Designing a minibinder against a bacterial putative restriction endonuclease domain

A lone tryptophan sits among the strands that form much of this site on a bacterial putative restriction endonuclease domain-containing protein. Phenylalanines, leucines and charged residues share those strands, and a helix carrying a lysine and an arginine lies alongside.

The target sequence was: MGRARTAAAPMPYERLMALPDNLVGEIVDGELYARPRPAGPRALVERSLDIELGGPFDKGRGGPGGWWILPEPELHFVRDVEVVVPDLAGWRRERMPAVPEDHRFEVVPDWVCEILSPNTAKKDRAIKLPLYARRGVGHAWLVDPQARILEGFELRDGSWLLLGIFKDDDPVRLAPFDAVAFSLAELWT

The starting binder, 65 residues long, was: SRKELEEKLAATQKSLAYLIEIFNKLFKGDDDDFDEPEKDAKKFYKKQIKLFKKEIKELKEKLGQ

The two are predicted to dock like this:
């Protein structure tokens, strides 16, 4: 995907908003990145994570509740300056008592999830995961539907600790949602 | 308990195998093709492999293996 940098360009968020509808824009370290909307396997993972996590943690059905679990929020770590769109993000409700009325989420999430594609896997690991650590996101999950792998990370003292890696149909009980377990196989069909 | 240690050892060994698989797919090769953030990510994953190997060694010592 393209990276754009100019010496006298409009503010990066204006350029992000001018992107065609089929692209998702992000701004990291002053650089505008654009990627196509993800393919169908992402939709399966996203739907299934909403079932497995949204029920117990957002809705309190079979679990403790107390979270917002939201797909594709536009996160503003710095309003209009550092902007990312994870595939899912979660907030404990005491840290964000109401969902914002507009599209900008300015509260740092407690959890993010990136659903990888062959074209983005290195960027997510090399660019976005370090960004989330710098901004104080407490946990991150990376899900690769092609490899059928989930990686779980916990932020400790400004650095990621890899908690574990799960593949295929492994049972998953993983922070911050370790109050329940699910089969990883649920993400692939 | 011994059962808990055995389960943790097995899970950690499994995660290490997957971690090595990820590393080889994404980072094994000539560093000339990686930019600085990618090199940093490679170092991070190498460190995680090392930490998992250390954890396995410690779990085996506790189990007398």
């Amino acid at each position: 995907m393209g990276r754009a940098r100019t010496a006298a360009a409009p503010m990066p968020y204006e350029r992000l908003m001018a992107l065609p509808d089929n692209l998702v824009g992000e701004i990291v370290d002053g650089e505008l990145y654009a990627r196509p909307r993800p393919a169908g396997p992402r939709a399966l993972v996203e739907r299934s994570l909403d079932i497995e996590l949204g029920g117990p943690f957002d809705k309190g059905r079979g679990g403790p509740g107390g979270w917002w679990i939201l797909p594709e929020p536009e996160l503003h770590f710095v309003r209009d300056v550092e902007v990312v769109v994870p595939d899912l993000a979660g907030w404990r409700r005491e840290r964000m008592p109401a969902v914002p009325e507009d599209h900008r989420f300015e509260v740092v999430p407690d959890w993010v999830c990136e659903i990888l594609s062959p074209n983005t896997a290195k960027k997510d690991r090399a660019i976005k995961l370090p960004l989330y650590a710098r901004r104080g996101v407490g946990h991150a999950w990376l899900v690769d539907p092609q490899a059928r792998i989930l990686e779980g990370f916990e932020l400790r003292d400004g650095s990621w600790l890899l908690l574990g890696i799960f593949k295929d149909d492994d049972p998953v009980r993983l922070a911050p949602f370790d109050a329940v377990a699910f089969s990883l196989a649920e993400l692939w069909t | 308990s011994r059962k808990e240690l055995e389960e943790k050892l097995a899970a950690t060994q499994k995660s290490l195998a997957y971690l090595i698989e990820i590393f080889n797919k994404l980072f094994k090769g000539d560093d000339d093709d990686f930019d600085e953030p990618e090199k940093d990510a490679k170092k991070f994953y190498k460190k995680q492999i090392k930490l998992f190997k250390k954890e396995i060694k410690e779990l085996k010592e506790k189990l007398g293996q």

Nothing was tested at the bench, so all structures and effects on binding are a model's predictions. A script chose the mutations and applied them to the best design so far, which I call the template.

The first design combined P37N and Y45T in the binder's second helix. Pro37 had rested on target Ala126, while Tyr45 had lain against target Arg125 and hydrogen bonded to it and to Glu151. The predicted effect was negative. Asn37 only grazed target Ala126 and Ile127, and Thr45 made no lasting contact. Threonine was probably too short to reach the charged pair, although either mutation could have contributed.

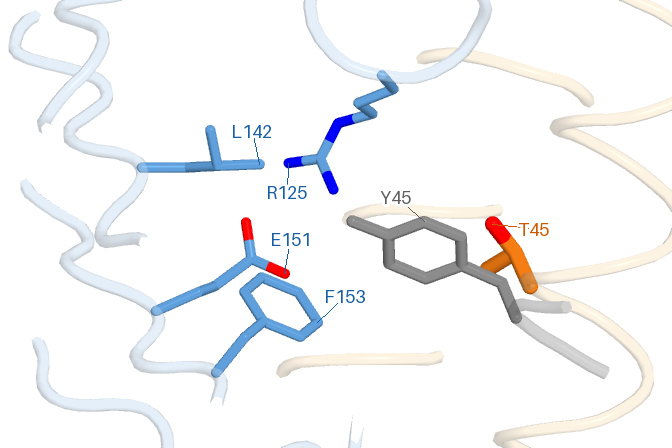
Y45T near target Arg125 and Glu151, with the old side chain in gray, the new one in orange and target residues in blue. In every panel, a dashed line is a polar contact in that particular model; the text follows the consensus of the predictions, so the two can differ.

E38P replaced a second-helix glutamate that only brushed target Lys122 and Ala126. The result was a large predicted loss, and the binder could not be placed reliably on the target. Proline lacks an amide hydrogen and restricts the backbone, so it may have distorted this part of the helix as well as removing a charge.

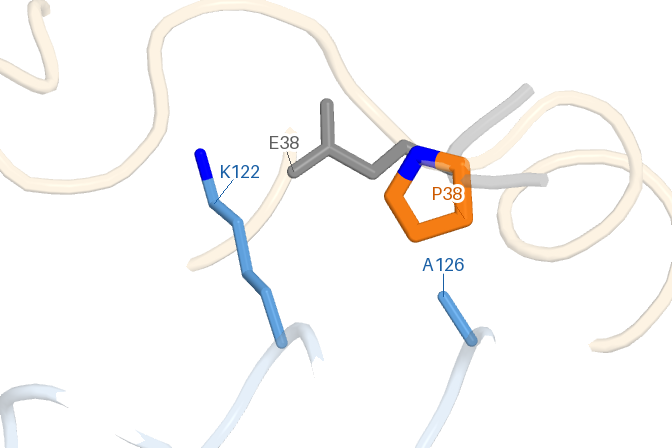
E38P laid onto the template's pose, beside target Lys122 and Ala126.

F34D and P37V came together. Phe34, in a binder loop, had made glancing contact with target Lys122, and Pro37 had sat on target Ala126. The pair was predicted to destabilize the complex greatly. No dependable binding arrangement emerged, leaving no contacts to show which mutation mattered.

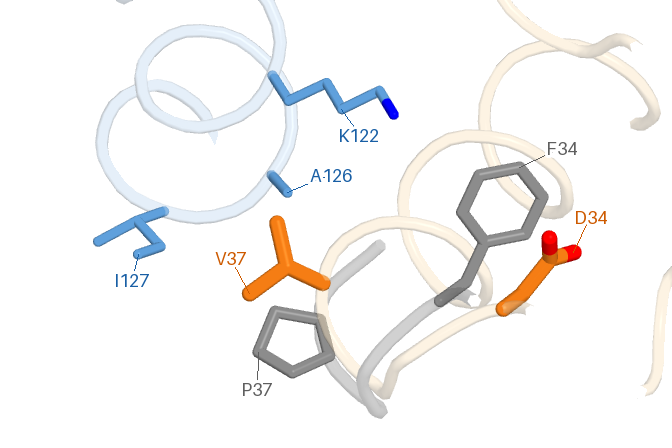
P37V and F34D with target Lys122, Ala126 and Ile127.

A11Q changed a first-helix alanine that had no consistent contact with the target. It brought a predicted gain. Gln11 lay against target Phe166, which suggests that the longer side chain reached a surface out of range for a methyl group. This design became the template.

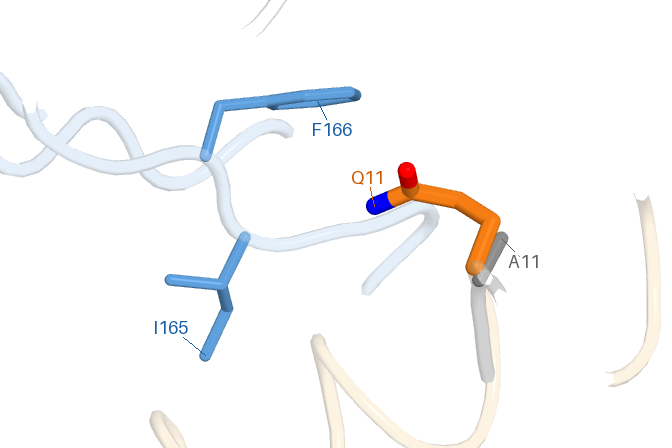
A11Q beside target Ile165 and Phe166.

Y45N replaced the binder tyrosine that hydrogen bonded to target Arg125 and Glu151, this time as a single mutation. The predicted effect was strongly negative. Asn45 had no stable partner on the target. Asparagine can form hydrogen bonds too, so the likely problem was reach, as with threonine: the tyrosine ring holds its hydroxyl far out from the helix.

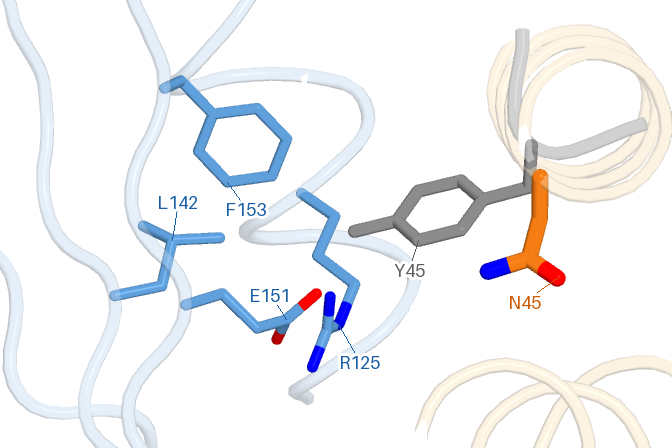
Y45N with target Arg125, Leu142, Glu151 and Phe153.

E38Q altered a glutamate that, in the current template, leaned on target Lys122 and formed a salt bridge with it. A predicted loss followed. Gln38 still touched the lysine, but the salt bridge was gone. Since the two side chains are nearly the same size, charge was probably what counted.

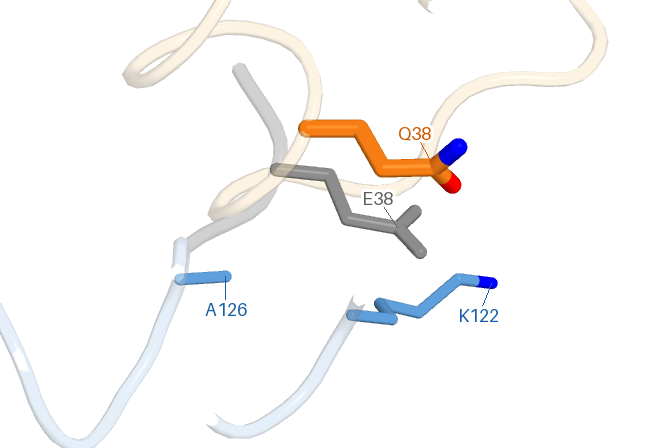
E38Q next to target Lys122 and Ala126.

Y18F modified a first-helix tyrosine that lay across target Ile165, Phe166 and Lys167 and hydrogen bonded to Asp170 in a target loop. The predicted loss was large. Phe18 covered the same strand residues but could not bond to Asp170, which points to the hydroxyl as an important part of what tyrosine offered here.

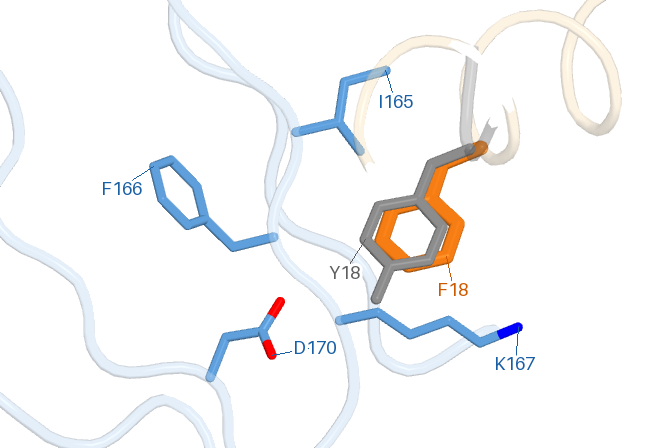
Y18F with target Ile165, Phe166, Lys167 and Asp170.

Y18R exchanged the same tyrosine, with its strand contacts and its bond to target Asp170, for arginine. This was predicted to stabilize the complex. Arg18 formed a salt bridge with Asp170, hydrogen bonded to the backbone of target Ile165, and lay along Ile165 and Lys167. Salt bridges from binder Lys14 to target Asp170 and from binder Glu21 to target Lys167 disappeared. Arginine's long stem and charged, hydrogen-donating tip apparently more than compensated, and it joined Gln11 in the template.

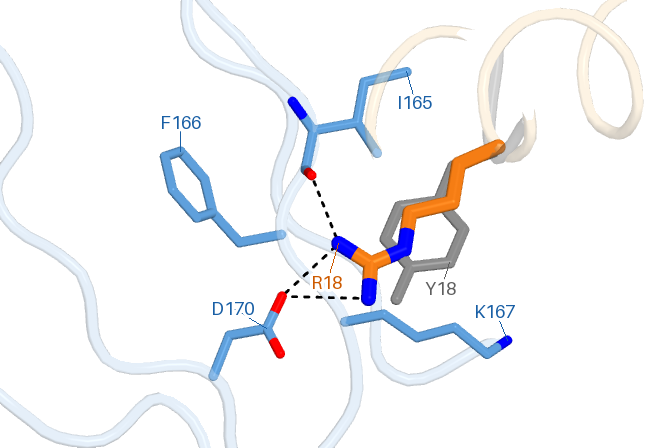
Y18R with target Ile165, Phe166, Lys167 and Asp170.

R18H put histidine in place of the arginine linking target Asp170 and the Ile165 backbone. The predicted effect was sharply negative. His18 stayed against target Ile165 and Lys167 but made neither polar interaction, plausibly because it is shorter and mostly uncharged. Binder Lys14 and Glu21 recovered their salt bridges, while binder Glu38 lost its bridge to target Lys122.

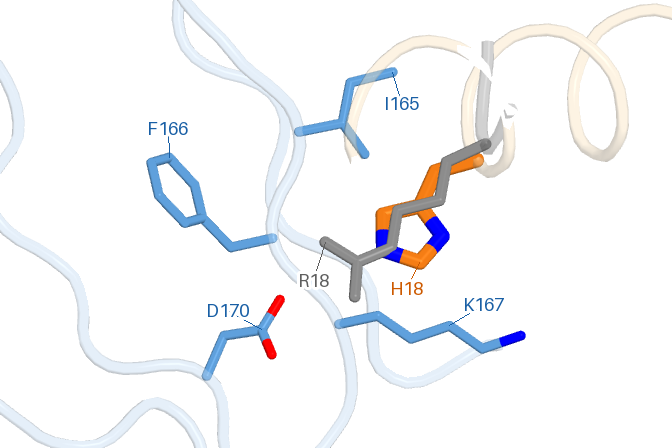
R18H beside target Ile165, Lys167 and Asp170.

R18V swapped that arginine, and its hold on the target's strand and loop, for a small branched residue. It gave a predicted loss. Val18 touched target Ile149, Ile165 and Lys167, and the Lys14 and Glu21 bridges returned. Among other shifts, binder Gln48 lost a hydrogen bond to the backbone of target Leu162. Nonpolar contact seemingly could not replace arginine's polar interactions.

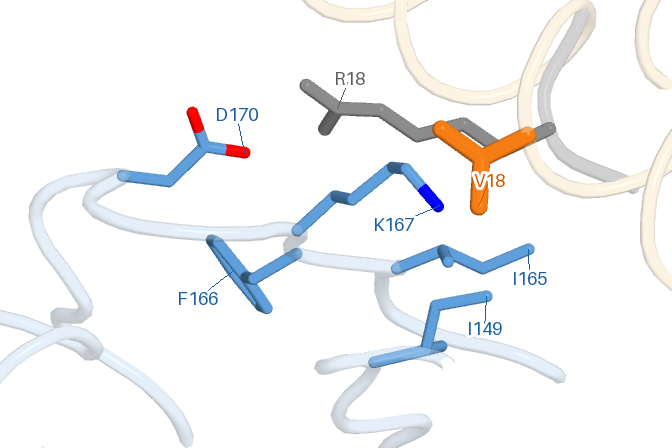
R18V among target Ile149, Ile165, Lys167 and Asp170.

R18A trimmed the side chain that reached target Asp170 down to a methyl group. The predicted effect was negative. Ala18 contacted only target Ile165, and on the binder Lys14 and Glu21 again regained their bridges while Glu38 lost its own. The missing arginine interactions likely account for the loss, but the contacts do not explain why alanine and valine cost less than histidine.

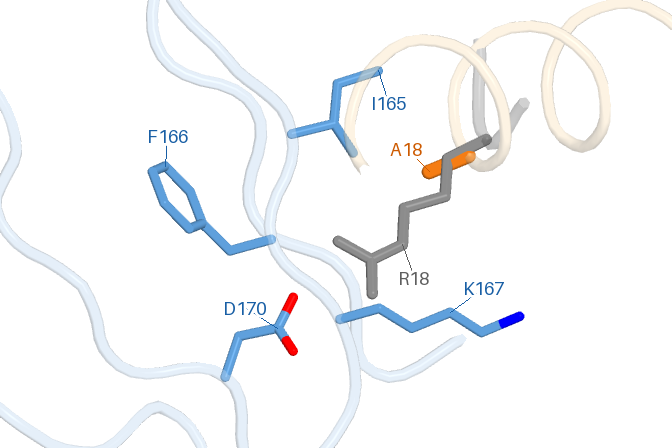
R18A near target Ile165, Lys167 and Asp170.

R18D reversed the charge of the residue paired with target Asp170. It was predicted to destabilize the complex severely. Asp18 kept a contact with target Ile165 but brought its carboxylate close to that of Asp170. Repulsion probably added to the cost of removing arginine, despite the restored Lys14 and Glu21 bridges. The template kept Arg18.

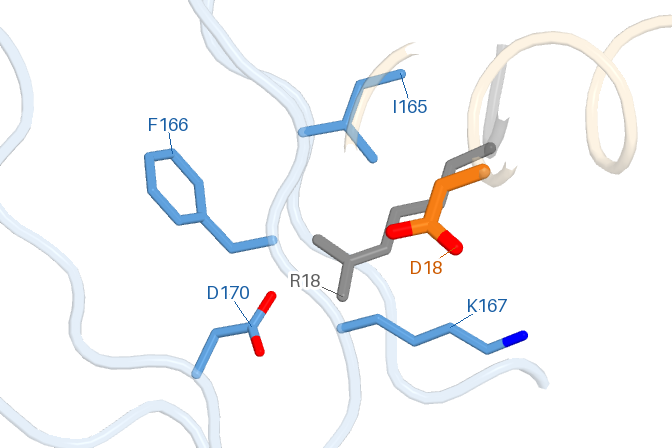
R18D with target Ile165, Lys167 and Asp170.

L19A and A41M changed both helices at once. Leu19 had rested against target Leu162 and Ile165, whereas Ala41, which began on target Ala126, no longer had a regular contact. Together they produced a predicted gain. Met41 lay over target Arg125 and Ala126, Ala19 only skimmed Ile165, and binder Ile22 lost touch with target Ile149. Methionine's added contact may have outweighed what leucine gave up, but neither mutation was tried alone. Both entered the template.

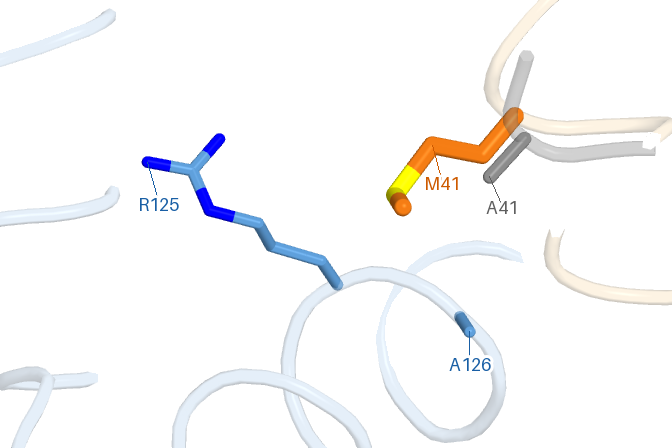
A41M beside target Arg125 and Ala126.

L26Y was paired with E38D. Leu26 in the first helix had leaned on target Arg125, and Glu38 had both lain against target Lys122 and paired with its charge. The predicted effect was negative. Tyr26 met target Ala121 instead, and Asp38 kept the salt bridge without the packing. At target Ile165, binder Ser15 gained packing and binder Ile22 lost it. A looser fit against the target helix is a plausible cause, though it cannot be assigned to either mutation.

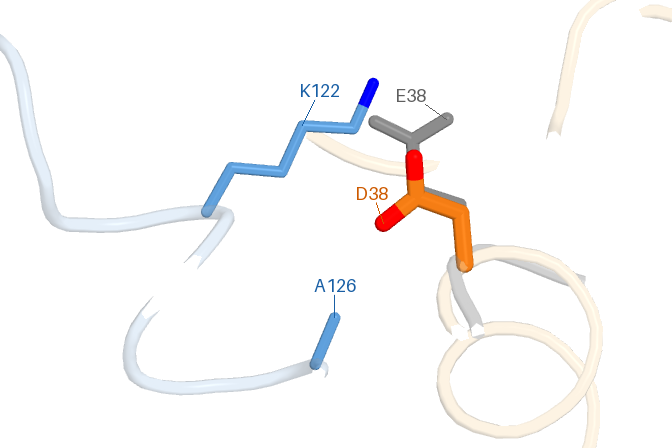
E38D near target Lys122 and Ala126.

Q48E and F52S lay further along the second helix. Gln48 had touched target Leu162 and hydrogen bonded to its backbone, while Phe52 had covered target Leu162 and Leu163. This design showed a large predicted loss, and its position on the target became uncertain. Glutamate lacks glutamine's hydrogen bond donor and serine offers little nonpolar surface, so either could have undermined the contact with these leucines.

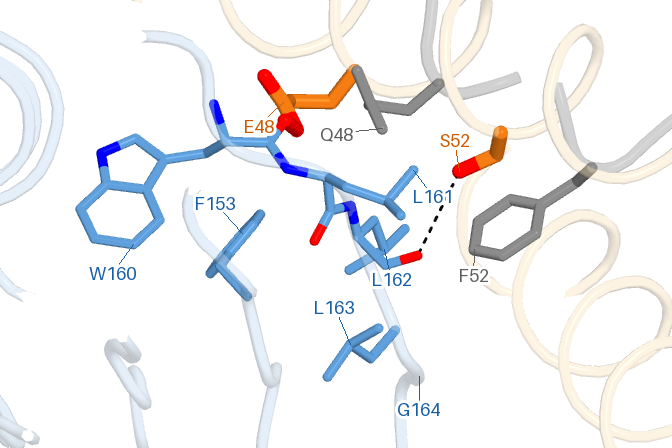
Q48E and F52S with target Phe153, Trp160, Leu162 and Leu163.

E55R reversed the charge of a second-helix residue with no persistent target contact. The predicted effect was roughly neutral. Arg55 hydrogen bonded to the backbone of target Leu162, but that bond may only have repaid the cost of fixing a flexible side chain in place. The template retained Glu55.

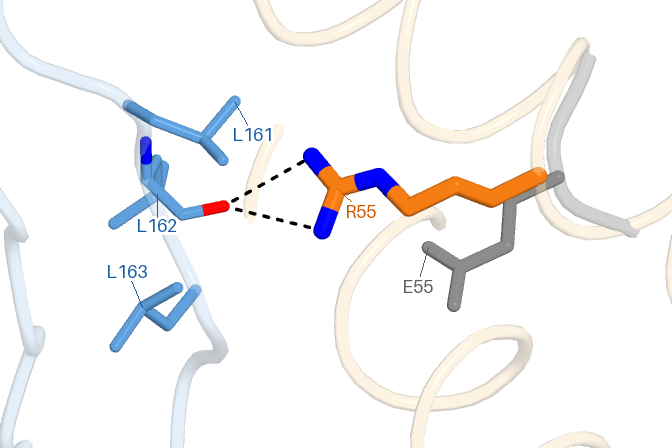
E55R beside target Leu161, Leu162 and Leu163.

S15M replaced a first-helix serine that sat against target Gly164 and hydrogen bonded to the Ile165 backbone. It was predicted to destabilize the complex. Met15 kept only the Gly164 contact, and binder Gln11 lost both its contact with target Phe166 and its own bond to the Ile165 backbone. Binder Glu21 regained its salt bridge as Glu38 lost one. Methionine has no hydroxyl, and its bulk may also have displaced Gln11 a helical turn away.

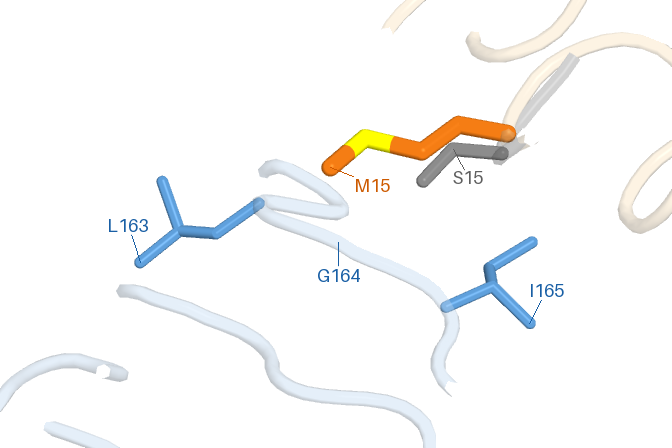
S15M with target Leu163, Gly164 and Ile165.

S15Y and I22N changed that same backbone-bonded serine along with an isoleucine that rested on target Glu151 and Ile165. The predicted effect was strongly negative, with no trustworthy placement of the binder. Tyrosine may have crowded the strand, or asparagine may have been a poor substitute for a nonpolar contact, but the two effects could not be separated.

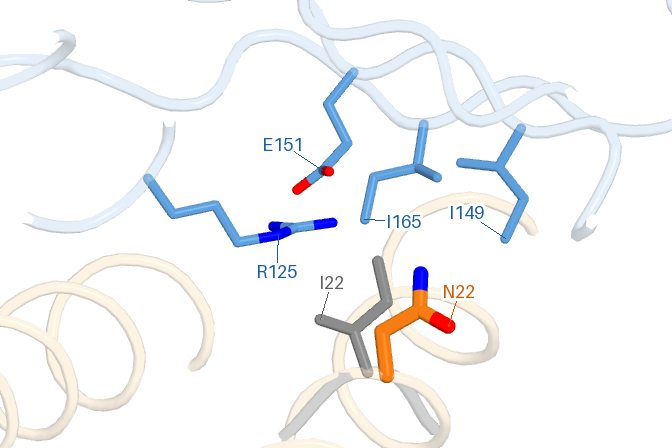
I22N laid onto the template's pose, with target Arg125, Ile149, Glu151 and Ile165.

The best design overall carried A11Q, Y18R, L19A and A41M. It showed a large predicted gain over the start, and its interface was modelled with confidence.

Its sequence was: SRKELEEKLAQTQKSLARAIEIFNKLFKGDDDDFDEPEKDMKKFYKKQIKLFKKEIKELKEKLGQ

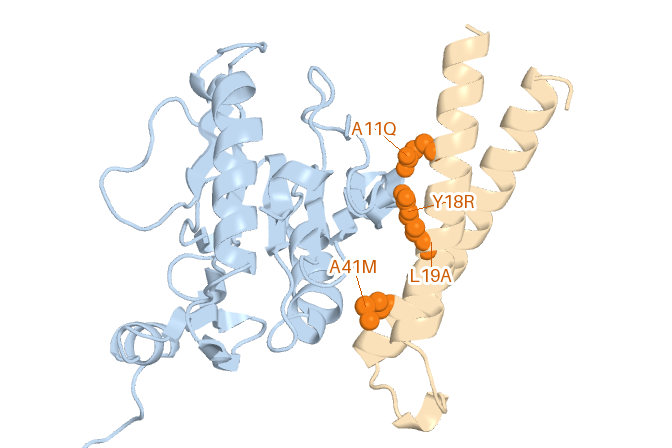
The whole final complex, with the target in pale blue, the binder in pale orange and side chains that differ from the start as orange spheres.

For the binder's first helix, the predictions favored side chains that hydrogen bond to the backbone of target Ile165: glutamine at 11, a small serine at 15, and arginine at 18, which also paired with target Asp170. Nonpolar Ile22 and Leu26 continued this face toward target Arg125. In the second helix they favored glutamate at 38 for target Lys122, which binder Asp35 also engaged, and a long tyrosine at 45 for target Arg125 and Glu151. Binder Pro37 and Met41 covered target Ala126, though methionine was favored only in combination with Ala19. Binder Phe44, never mutated, lay against target Phe153 and Trp160, while binder Gln48 and Phe52 met the strand around target Leu162.

The predictions argued against short side chains at 45, glutamine or proline at 38, bulk at 15, and changing 48 and 52 together to an acid and a serine. At 18, they disfavored every tested residue that failed to bond to target Asp170, including the aspartate that faced it with a like charge.